Computed Optimization of a Two-Helix Minibinder Against a MarR Family Regulator

The target is a MarR family transcriptional regulator from Oxalobacteraceae, and the sequence shown may be only one domain of it. Proteins of this family typically bind DNA and control the expression of genes.

Target sequence: MASPKKSVKTVSVEATTLYMLAAAHHGVRTQIEAALKQFDLTPIQYTVLSVIEHKPGLSSAALARRFYVSPQNMGQLLTLLEQRGLLTRAENPENRRLLIVNLTEEGRSIQALGAIQMQAVERAALKNVPADSIDAFRDTLSIVVNTLRS

The binder's site lies mostly on helical parts of the target. Its greasy portion is formed by Phe39, Ile110, Ala112, Leu113 and Ile116. Around these sit polar and charged residues: Gln38, Asp40, Glu105, Glu106, Arg108, Ser109, Gln117 and Arg123. A binder therefore meets a hydrophobic strip with acidic groups in one area and a basic arginine in another.

The starting design is a minibinder of 72 residues that uses two helices to contact the target.

Starting design: NEEQDEFFKDAMELLEETLKEVEENADGDDEEENERKLRFARQASKIVLRLAKRYGNKKAAKQFREFLKKIQ

Folding the sequences together gives this model.
Amino acid sequence: MASPKKSVKTVSVEATTLYMLAAAHHGVRTQIEAALKQFDLTPIQYTVLSVIEHKPGLSSAALARRFYVSPQNMGQLLTLLEQRGLLTRAENPENRRLLIVNLTEEGRSIQALGAIQMQAVERAALKNVPADSIDAFRDTLSIVVNTLRS
Amino acid sequence: NEEQDEFFKDAMELLEETLKEVEENADGDDEEENERKLRFARQASKIVLRLAKRYGNKKAAKQFREFLKKIQ
Repeated sequence: MASPKKSVKTVSVEATTLYMLAAAHHGVRTQIEAALKQFDLTPIQYTVLSVIEHKPGLSSAALARRFYVSPQNMGQLLTLLEQRGLLTRAENPENRRLLIVNLTEEGRSIQALGAIQMQAVERAALKNVPADSIDAFRDTLSIVVNTLRS
Repeated sequence: NEEQDEFFKDAMELLEETLKEVEENADGDDEEENERKLRFARQASKIVLRLAKRYGNKKAAKQFREFLKKIQ
């Protein structure tokens, strides 16, 4: 054991908390993917439908910015959903360079049924967490999320 | 399975609650909103009926088929 001491002052990036966040994320994503499979939706496709339902009148460009994807990638995603009859795109009459995205009746129905499944995934993931701890957990998680966004 | 049965139960509760809201507001000023709720209920019922048939769940399929007939 005679190698020179070249210690860099680093600590393991595997903090116990960060590892648990990654494991929780993986578990939730797996269950969301399974729950949405019956609707032939990926998690991002469902989330896009949900955003359109709850914020009507968004343009495809605004959606691309909101989801941190290129306009081309968002356009491809929206084309797939439009081909399935879940949404429509129309020119904004006040700015014809903008395409406004709206859900169809089927899109709204699938979004609502998907929300039932999302609620079930959340209940299952939290079922062993004491009820009086859930608000504190959500508050602490929100602080971490906001810290990482800024 | 148990997860399927829970989904069909929750879906039926959503649809029945929607229909109840329409019936409670039958004399109301929101005729357009009631028509929107009925359109939603019909479309969602059709989707769930297709899922029930895909899974071979005859009980759920019968329930949603009967619900569709009730709301036309």

In helix 1 of the binder, Phe7 and Leu14 lay against the greasy strip, while Glu6 and Asp10 formed salt bridges with the target's Arg123. In helix 2, Phe40, Ile47, Val48 and Leu51 supplied hydrophobic contacts, and Arg39 and Arg50 paired with the target's Glu105 and Glu106. The structures and the changes in binding described here all came from computation; none was measured in a laboratory. Each trial altered the best design so far, and a mutant replaced it only if its predicted binding was better.

Trial 1. The mutation was Asp10Glu, in helix 1 of the binder. Predicted affinity: up, by a clear margin. Asp10 had touched the target's Ile116 and formed a salt bridge with its Arg123, and Glu10 did both as well. Glutamate keeps the negative charge of aspartate on a slightly longer side chain. Elsewhere, the binder's Glu6 lost its own salt bridge with Arg123. The listed contacts therefore do not explain the gain. Asp10Glu was carried forward, making this the best design so far.

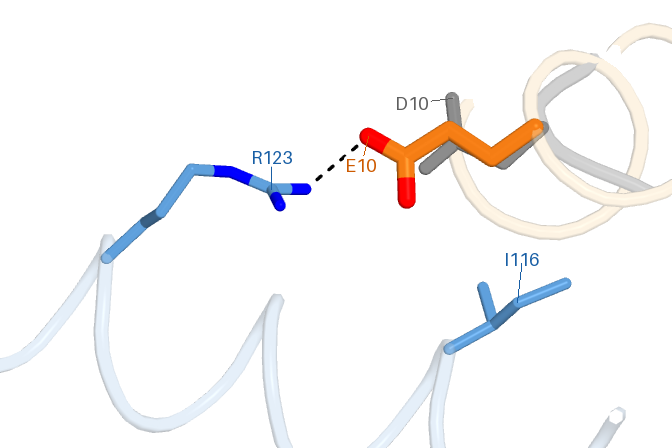
Close-up of Asp10Glu in the binder, with the old side chain in gray, the new one in orange and the target's Ile116 and Arg123 in blue. Here and below, any dashes link polar atoms that lie close in one sampled model; the discussion ignores those that don't recur across predictions.

Trial 2. The mutation was Glu10Trp, at the same helix 1 position. The Glu10Trp mutant was predicted to bind the target far less avidly than the best design so far. Glu10 had rested on the target's Ile116 and paired with its Arg123. With Trp10, the modelling gave no dependable placement of the binder, so no new contacts can be read. Tryptophan is much larger than glutamate and has no charge to offer Arg123; its bulk was perhaps too much for this spot. The mutation was dropped.

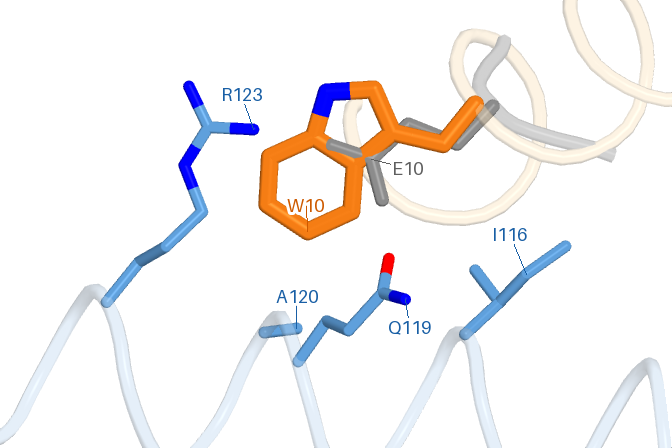
Close-up of Glu10Trp in the binder, with the target's Ile116, Gln119, Ala120 and Arg123.

Trial 3. The mutation was Ile47Leu, in helix 2 of the binder. Incorporating Ile47Leu was expected to reduce affinity sharply. Ile47 had touched the target's Ser109, Ile110 and Leu113. Leu47 kept Ile110 and Leu113 but lost Ser109. The two side chains are equally greasy and contain the same number of atoms, differing only in where they branch. The likely inference is that shape mattered here, with isoleucine filling the space beside Ser109 better. The best design so far kept Ile47.

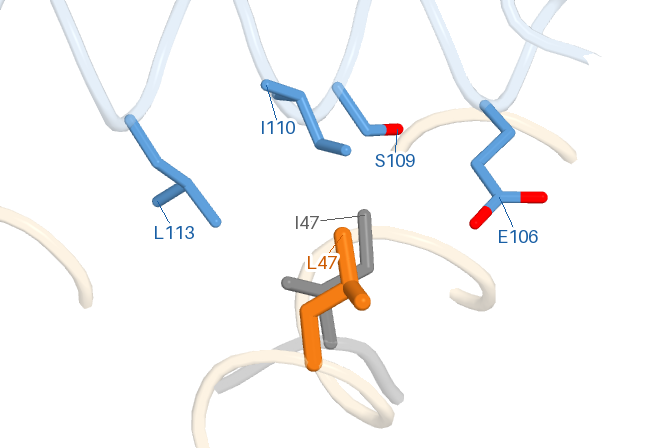
Close-up of Ile47Leu in the binder, with the target's Glu106, Ser109, Ile110 and Leu113.

Trial 4. Two mutations were made together: Glu10Val in helix 1 and Tyr55Trp in helix 2. Predicted affinity: down, by a clear margin. Val10 still touched the target's Ile116 but, having no charge, lost the salt bridge with Arg123. Trp55 kept the hydrogen bond that Tyr55 had made to the target's Gln38 and also lay against that residue. Elsewhere, the binder's Glu2 gained a salt bridge with Lys127, and its Glu6 gained contacts with Ala120 and Arg123. These additions evidently did not compensate in the prediction, but the pair cannot be split to say which mutation was at fault. Neither was kept.

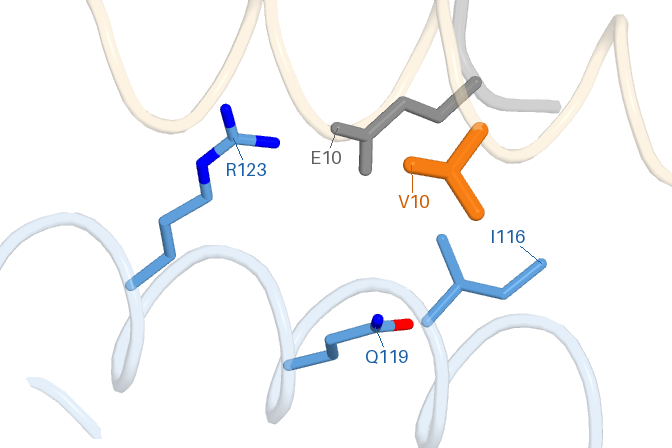
Close-up of Glu10Val in the binder, with the target's Ile116, Gln119 and Arg123.

Trial 5. The mutation was Ala11Leu, in helix 1 of the binder. The Ala11Leu mutant was predicted to bind the target far less avidly than the best design so far. Ala11 had only grazed the target's Leu113 and Ile116. Leu11 might look like a way to add greasy contact with those two residues, but the model no longer settled on a reliable arrangement. The probable reason is size: a small alanine fits where the helix runs close to the target, and a leucine may not. Ala11 stayed in place.

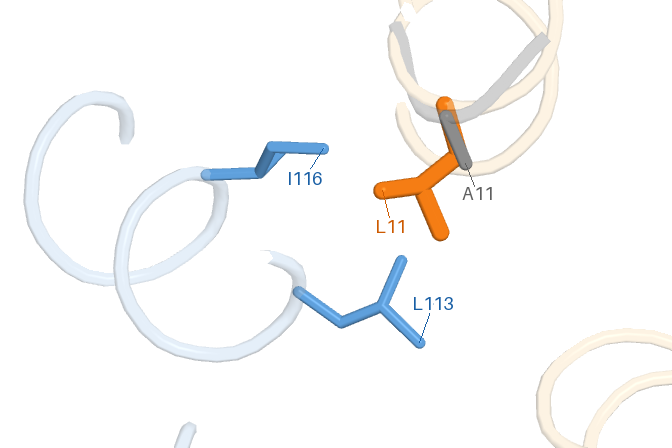
Close-up of Ala11Leu in the binder, with the variant laid onto the earlier design's pose and the target's Leu113 and Ile116 shown.

Trial 6. Two mutations were made together, both in helix 1: Glu6Asp and Glu10Thr. Incorporating the pair was expected to reduce affinity clearly. Glu6 had made only marginal contact with the target's Arg123, and the shorter Asp6 made no lasting contact at all. Thr10 still touched Ile116 but could not form the salt bridge that Glu10 had made with Arg123. The pair thus weakened the binder's acidic side facing a basic residue, which may have contributed to the decline. The share of each mutation is unknown, and both were set aside.

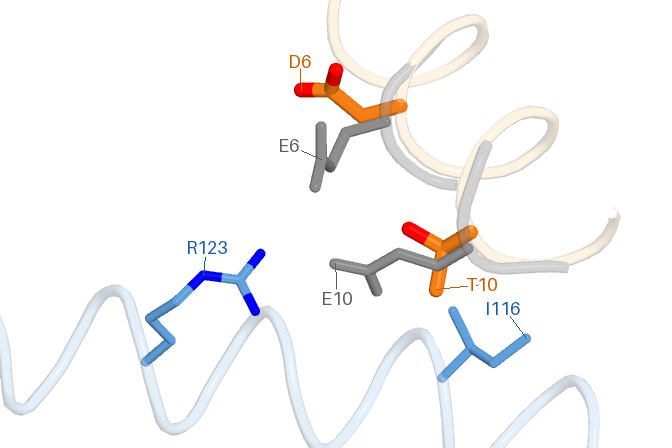
Close-up of Glu6Asp and Glu10Thr in the binder, with the target's Ile116 and Arg123.

Trial 7. Two mutations were made together in helix 2: Arg39Met and Ile47Val. Predicted affinity: down, by a clear margin. Arg39 had sat at the edge of the target's Glu105; Met39 lay against that residue more fully but had no positive charge to offer it. Val47 kept the contacts with the target's Ile110 and Leu113 and lost the one with Ser109, the same loss seen with Leu47. Valine is smaller than isoleucine, so it may have left part of that space unfilled. The two effects were not separated. Arg39 and Ile47 both remained.

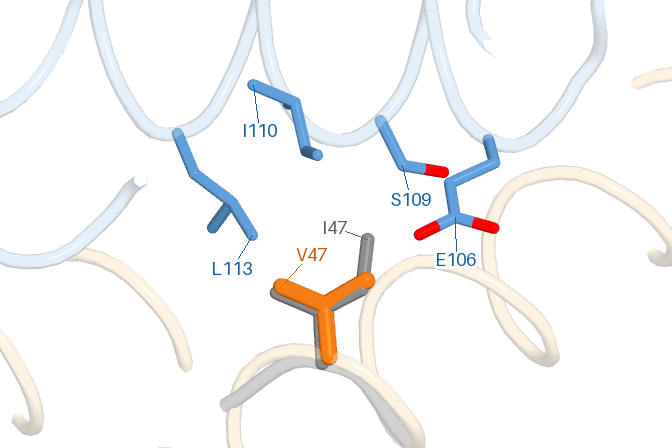
Close-up of Ile47Val in the binder, with the target's Glu106, Ser109, Ile110 and Leu113.

Trial 8. The mutation was Leu51Tyr, in helix 2 of the binder. The Leu51Tyr mutant was predicted to bind the target far less avidly than the best design so far. Leu51 had lain against the target's Gln38 and Phe39, and Tyr51 touched the same two residues. The contacts alone therefore do not account for so large a drop. Tyrosine is bulkier than leucine and carries a polar hydroxyl group, either of which could be a poor match beside Phe39, but this is only an inference. Leu51 was retained.

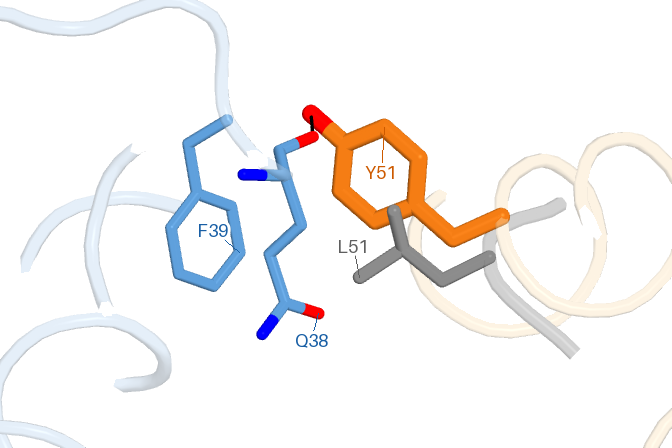
Close-up of Leu51Tyr in the binder, with the target's Gln38 and Phe39.

Trial 9. Two mutations were made together in helix 2: Ala44Gly and Ile47Glu. Incorporating the pair was expected to reduce affinity sharply. The backbone of Ala44 had hydrogen-bonded to the target's Ser109; Gly44 lost that bond and merely brushed Ile116. Glu47 gained a hydrogen bond to Ser109 and touched Ser109, Ala112 and Leu113, but no longer met Ile110. The binder as a whole also sat differently on the target. A charged side chain is a poor partner for residues such as Leu113, which may have helped displace it, though the glycine could also have played a part. Neither mutation went forward.

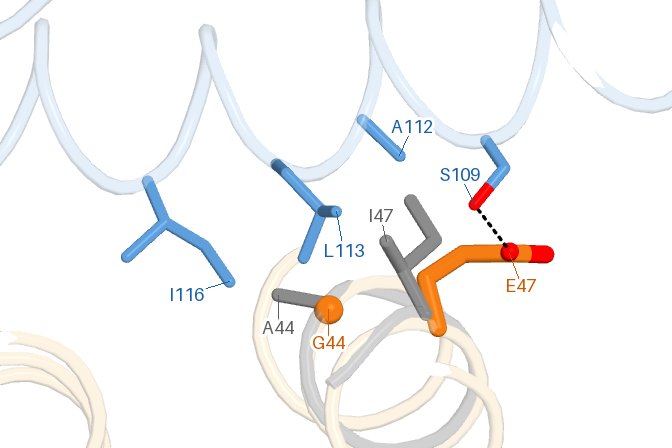
Close-up of Ile47Glu and Ala44Gly, with the old binder laid onto the new pose and the target's Ser109, Ala112, Leu113 and Ile116 shown.

Trial 10. The mutation was Glu10Asn, in helix 1 of the binder. Predicted affinity: flat, about level with the best design so far. Asn10 kept the contact with the target's Ile116 but, being neutral, lost the salt bridge with Arg123. The near-equal result suggests that this salt bridge added little to predicted binding, and that a modest polar side chain was enough here. With no gain to justify a change, Glu10 stayed.

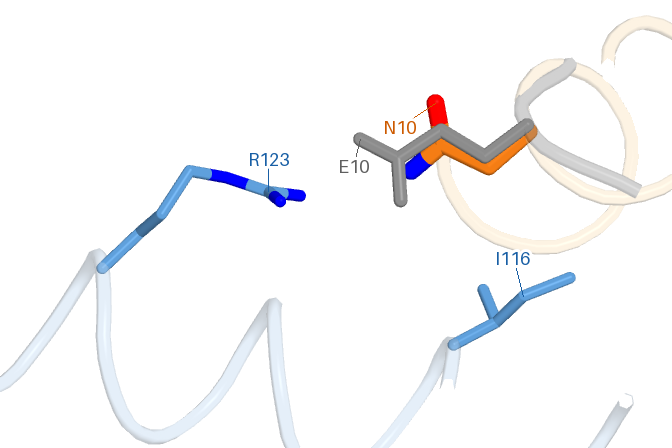
Close-up of Glu10Asn in the binder, with the target's Ile116 and Arg123.

Trial 11. Two mutations were made together in helix 2: Ala44Gln and Ile47Leu. The double mutant was predicted to bind the target far less avidly than the best design so far. The backbone bond from Ala44 to the target's Ser109 and the contacts of Ile47 with Ser109, Ile110 and Leu113 could no longer be traced, because the model found no trustworthy position for the binder. Ile47Leu had already brought a large predicted loss by itself, so it may have been sufficient. Whether the longer, polar Gln44 added to the damage cannot be told. The best design so far was unchanged.

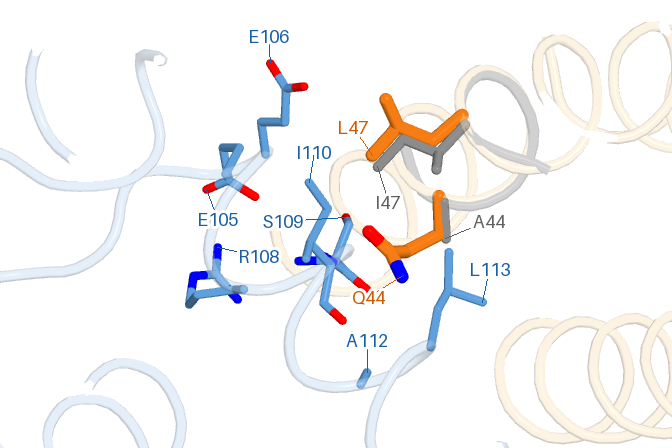
Close-up of Ile47Leu and Ala44Gln, with the variant laid onto the earlier design's pose and the target's Glu105, Glu106, Arg108, Ser109, Ile110, Ala112 and Leu113 shown.

Trial 12. Two mutations were made together: Asp27Gly, in a loop of the binder, and Gln43Met, in helix 2. Incorporating the pair was expected to boost affinity clearly. Position 27 had no lasting contact with the target before or after. Gln43 had lain against the target's Glu106 and Ser109, and Met43 touched the same two. Methionine is greasier than glutamine, and glycine is more flexible than aspartate, so either change could have helped. The contacts do not decide between them, and the gain belongs to the pair. Both were carried forward in the new best design so far.

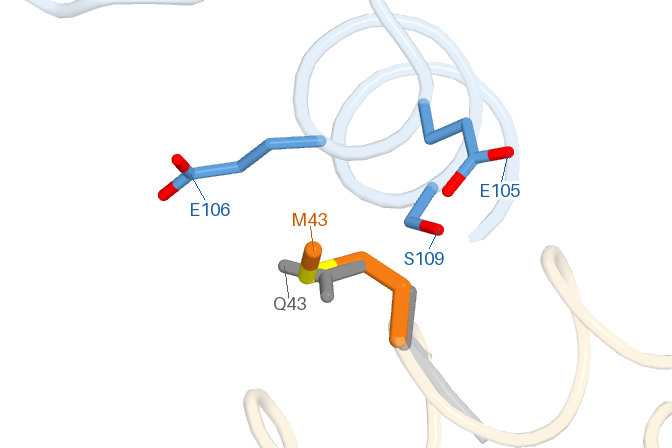
Close-up of Gln43Met in the binder, with the target's Glu105, Glu106 and Ser109.

Trial 13. The mutation was Arg54Lys, in helix 2 of the binder. Predicted affinity: flat, with no meaningful change. The side chain of Arg54 had hydrogen-bonded to the backbone of the target's Gln38, whereas Lys54 held no lasting contact. Both residues are positively charged, so the general character of the position was preserved. The result suggests that this one hydrogen bond was not essential to predicted binding. Arg54 was kept.

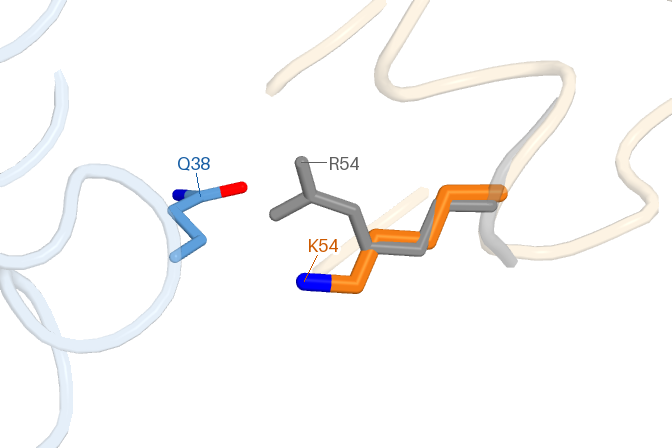
Close-up of Arg54Lys in the binder, with the target's Gln38.

Trial 14. Two mutations were made together in helix 2: Phe40His and Leu51Glu. The double mutant was predicted to bind the target far less avidly than the best design so far. Phe40 had lain against the target's Ser109 and Ala112, and Leu51 against Gln38 and Phe39. After the change, the model offered no placement that could be relied on. Two greasy side chains had been replaced by a polar one and a charged one, which probably stripped out much of the hydrophobic contact. How much each contributed is unknown. Both original residues stayed.

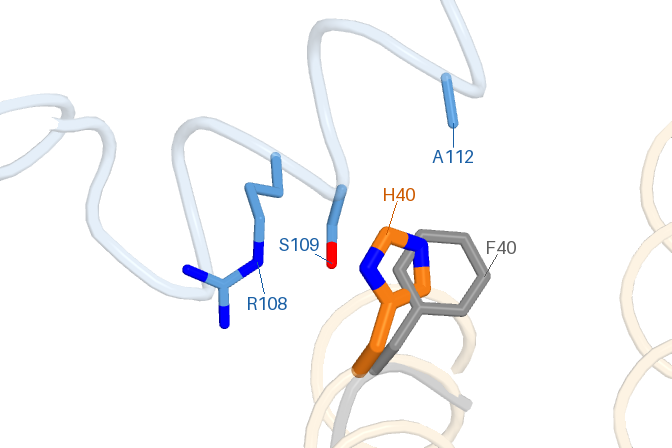
Close-up of Phe40His, with the variant laid onto the earlier design's pose and the target's Arg108, Ser109 and Ala112 shown.

Trial 15. The mutation was Tyr55Gln, near the end of the binding stretch of helix 2. Incorporating Tyr55Gln was expected to boost affinity clearly. Tyr55 had hydrogen-bonded to the target's Gln38, and Gln55 did the same. Two contacts also appeared elsewhere: the binder's Gln4 hydrogen-bonded to Gln38, and its Arg54 formed a salt bridge with Asp40. Glutamine is smaller than tyrosine and still polar, so it may have kept the original bond while easing crowding around Gln38. Tyr55Gln was carried forward, giving a new best design so far.

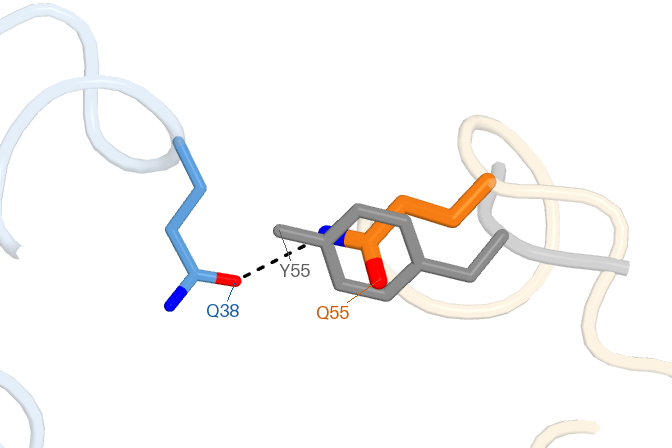
Close-up of Tyr55Gln in the binder, with the target's Gln38.

Trial 16. Two mutations were made together in helix 2: Ala44Leu and Val48Ala. Predicted affinity: down, by a clear margin. Leu44 kept the backbone hydrogen bond to the target's Ser109 and added contact with Leu113, while the smaller Ala48 gave up most of Val48's contact with that same leucine. The hydrogen bond from Gln4 to Gln38 and the salt bridge from Arg54 to Asp40 were both lost. Moving greasy bulk from position 48 to position 44 was evidently not an even exchange in the model, but this pair does not show which half did the harm. Neither mutation was kept.

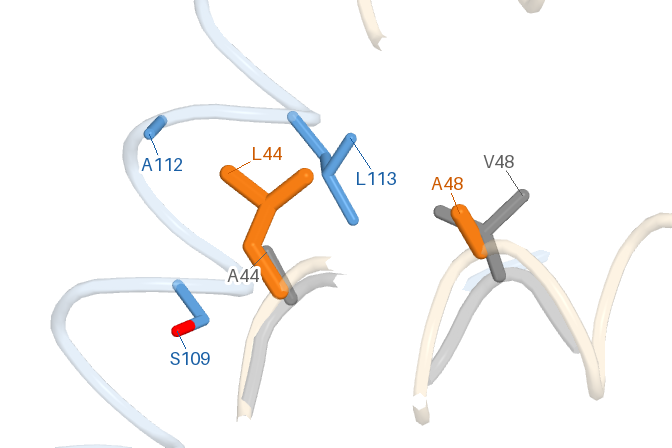
Close-up of Ala44Leu and Val48Ala in the binder, with the target's Ser109, Ala112 and Leu113.

Trial 17. The mutation was Ala44Leu alone, with Val48 left intact. The Ala44Leu mutant was predicted to bind the target clearly less avidly than the best design so far. Leu44 kept the backbone bond to the target's Ser109 and gained side-chain contact with Ser109 and Leu113. In exchange, Ile47 lost its contact with Ser109, and the Gln4 bond to Gln38 and the Arg54 salt bridge with Asp40 disappeared. The larger side chain probably pushed its neighbors out of their preferred places. Leucine at position 44 was thus enough to cause a predicted loss without any change at position 48. Ala44 remained.

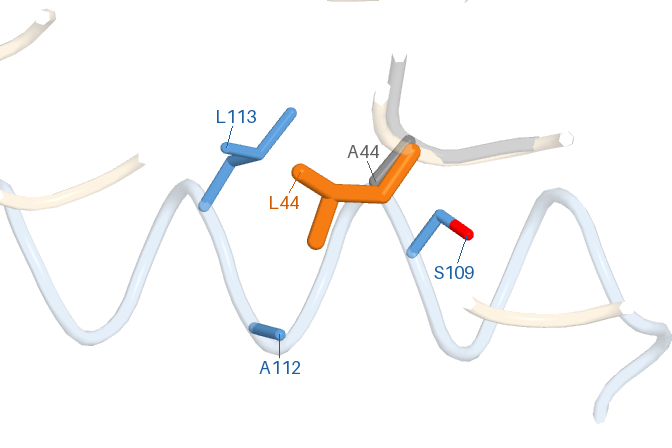
Close-up of Ala44Leu in the binder, with the target's Ser109, Ala112 and Leu113.

Trial 18. The mutation was Ala44Pro, again in helix 2. Incorporating Ala44Pro was expected to reduce affinity sharply. Pro44 touched the target's Ser109 and Leu113, but the backbone hydrogen bond to Ser109 was gone. Phe40 also lost its contacts with Ser109 and Ala112, and Ile47 lost Ile110. Proline commonly disrupts helices, which is a likely reason why residues on either side of it lost their hold. The mutation was rejected.

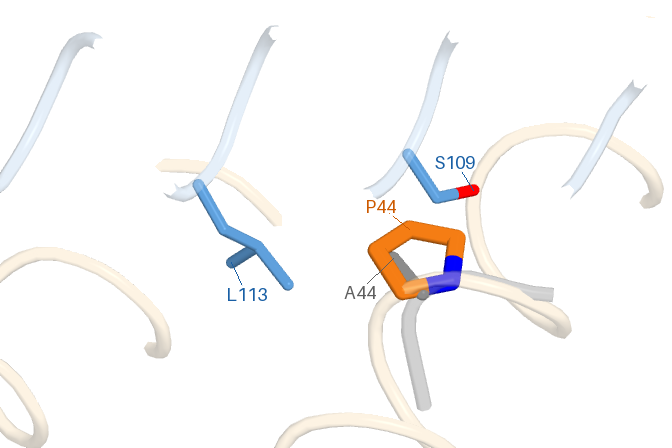
Close-up of Ala44Pro in the binder, with the target's Ser109 and Leu113.

Trial 19. The mutation was Asn57Gln, in a loop just beyond the contacting part of helix 2. Predicted affinity: flat, about level with the best design so far. Neither Asn57 nor Gln57 held any lasting contact with the target, and the two side chains are chemically alike, so little change is unsurprising. The salt bridge between the binder's Arg54 and the target's Asp40 did vanish, which hints that it carried little weight in the prediction. Asn57 stayed.

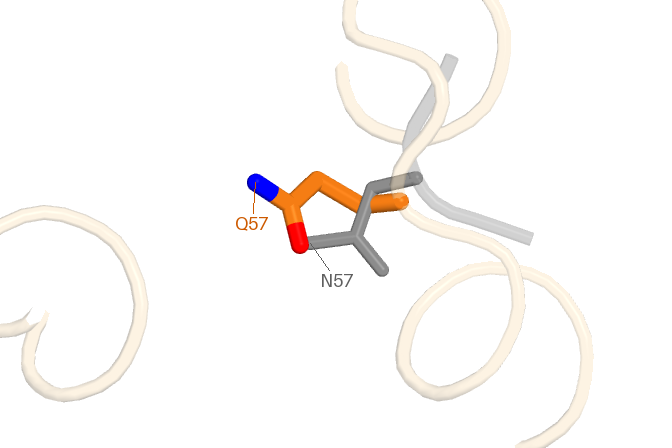
Close-up of Asn57Gln in the binder, where no target residue lies close enough to be drawn.

The best design overall was the one reached in trial 15. It differs from the starting design by Asp10Glu, Asp27Gly, Gln43Met and Tyr55Gln, and its predicted binding was far better than that of the start.

Final design: NEEQDEFFKEAMELLEETLKEVEENAGGDDEEENERKLRFARMASKIVLRLAKRQGNKKAAKQFREFLKKIQ

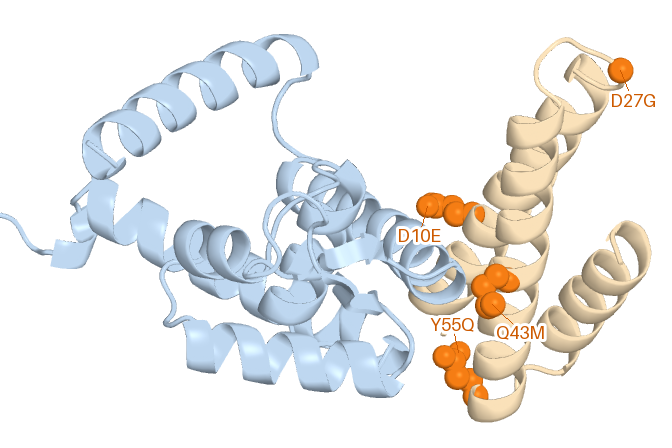
The whole final complex, with the target in pale blue, the binder in pale orange and the side chains that differ from the start shown as orange spheres.

What this target wants from a binder, according to these predictions, is above all a well-fitted greasy face on helix 2. Position 47 favors isoleucine: leucine alone brought a large predicted loss, and valine and glutamate each appeared in pairs that did worse. Position 51 favors leucine, since tyrosine alone was much worse in the model and glutamate failed as part of a pair. Phenylalanine at 40 and valine at 48 make similar hydrophobic contacts, but they were changed only alongside other residues, so their importance is less certain.

Small residues are favored where the helices run close to the target. Alanine at 44 allows a backbone hydrogen bond to the target's Ser109, and both leucine and proline there lowered predicted binding. Alanine at 11 also appears to need its small size, as leucine was strongly disfavored.

The polar edge is more forgiving. At position 10, glutamate was predicted to be better than aspartate and about equal to asparagine, so a charge facing Arg123 seems optional, while bulky tryptophan is best avoided. At position 55, glutamine is favored over tyrosine beside the target's Gln38. At position 54, arginine and lysine were nearly interchangeable. Methionine at 43 is favored only in company with glycine at 27, because the two were never tested apart.

Some contacts were never challenged. Phe7 and Leu14 in helix 1 lie against the greasy strip, and Arg50 pairs with Glu106, so keeping them is sensible, but no trial tested them. The predictions favor preserving the close hydrophobic fit first, avoiding added bulk at the tight alanine positions, and looking for gains among the polar residues around the rim.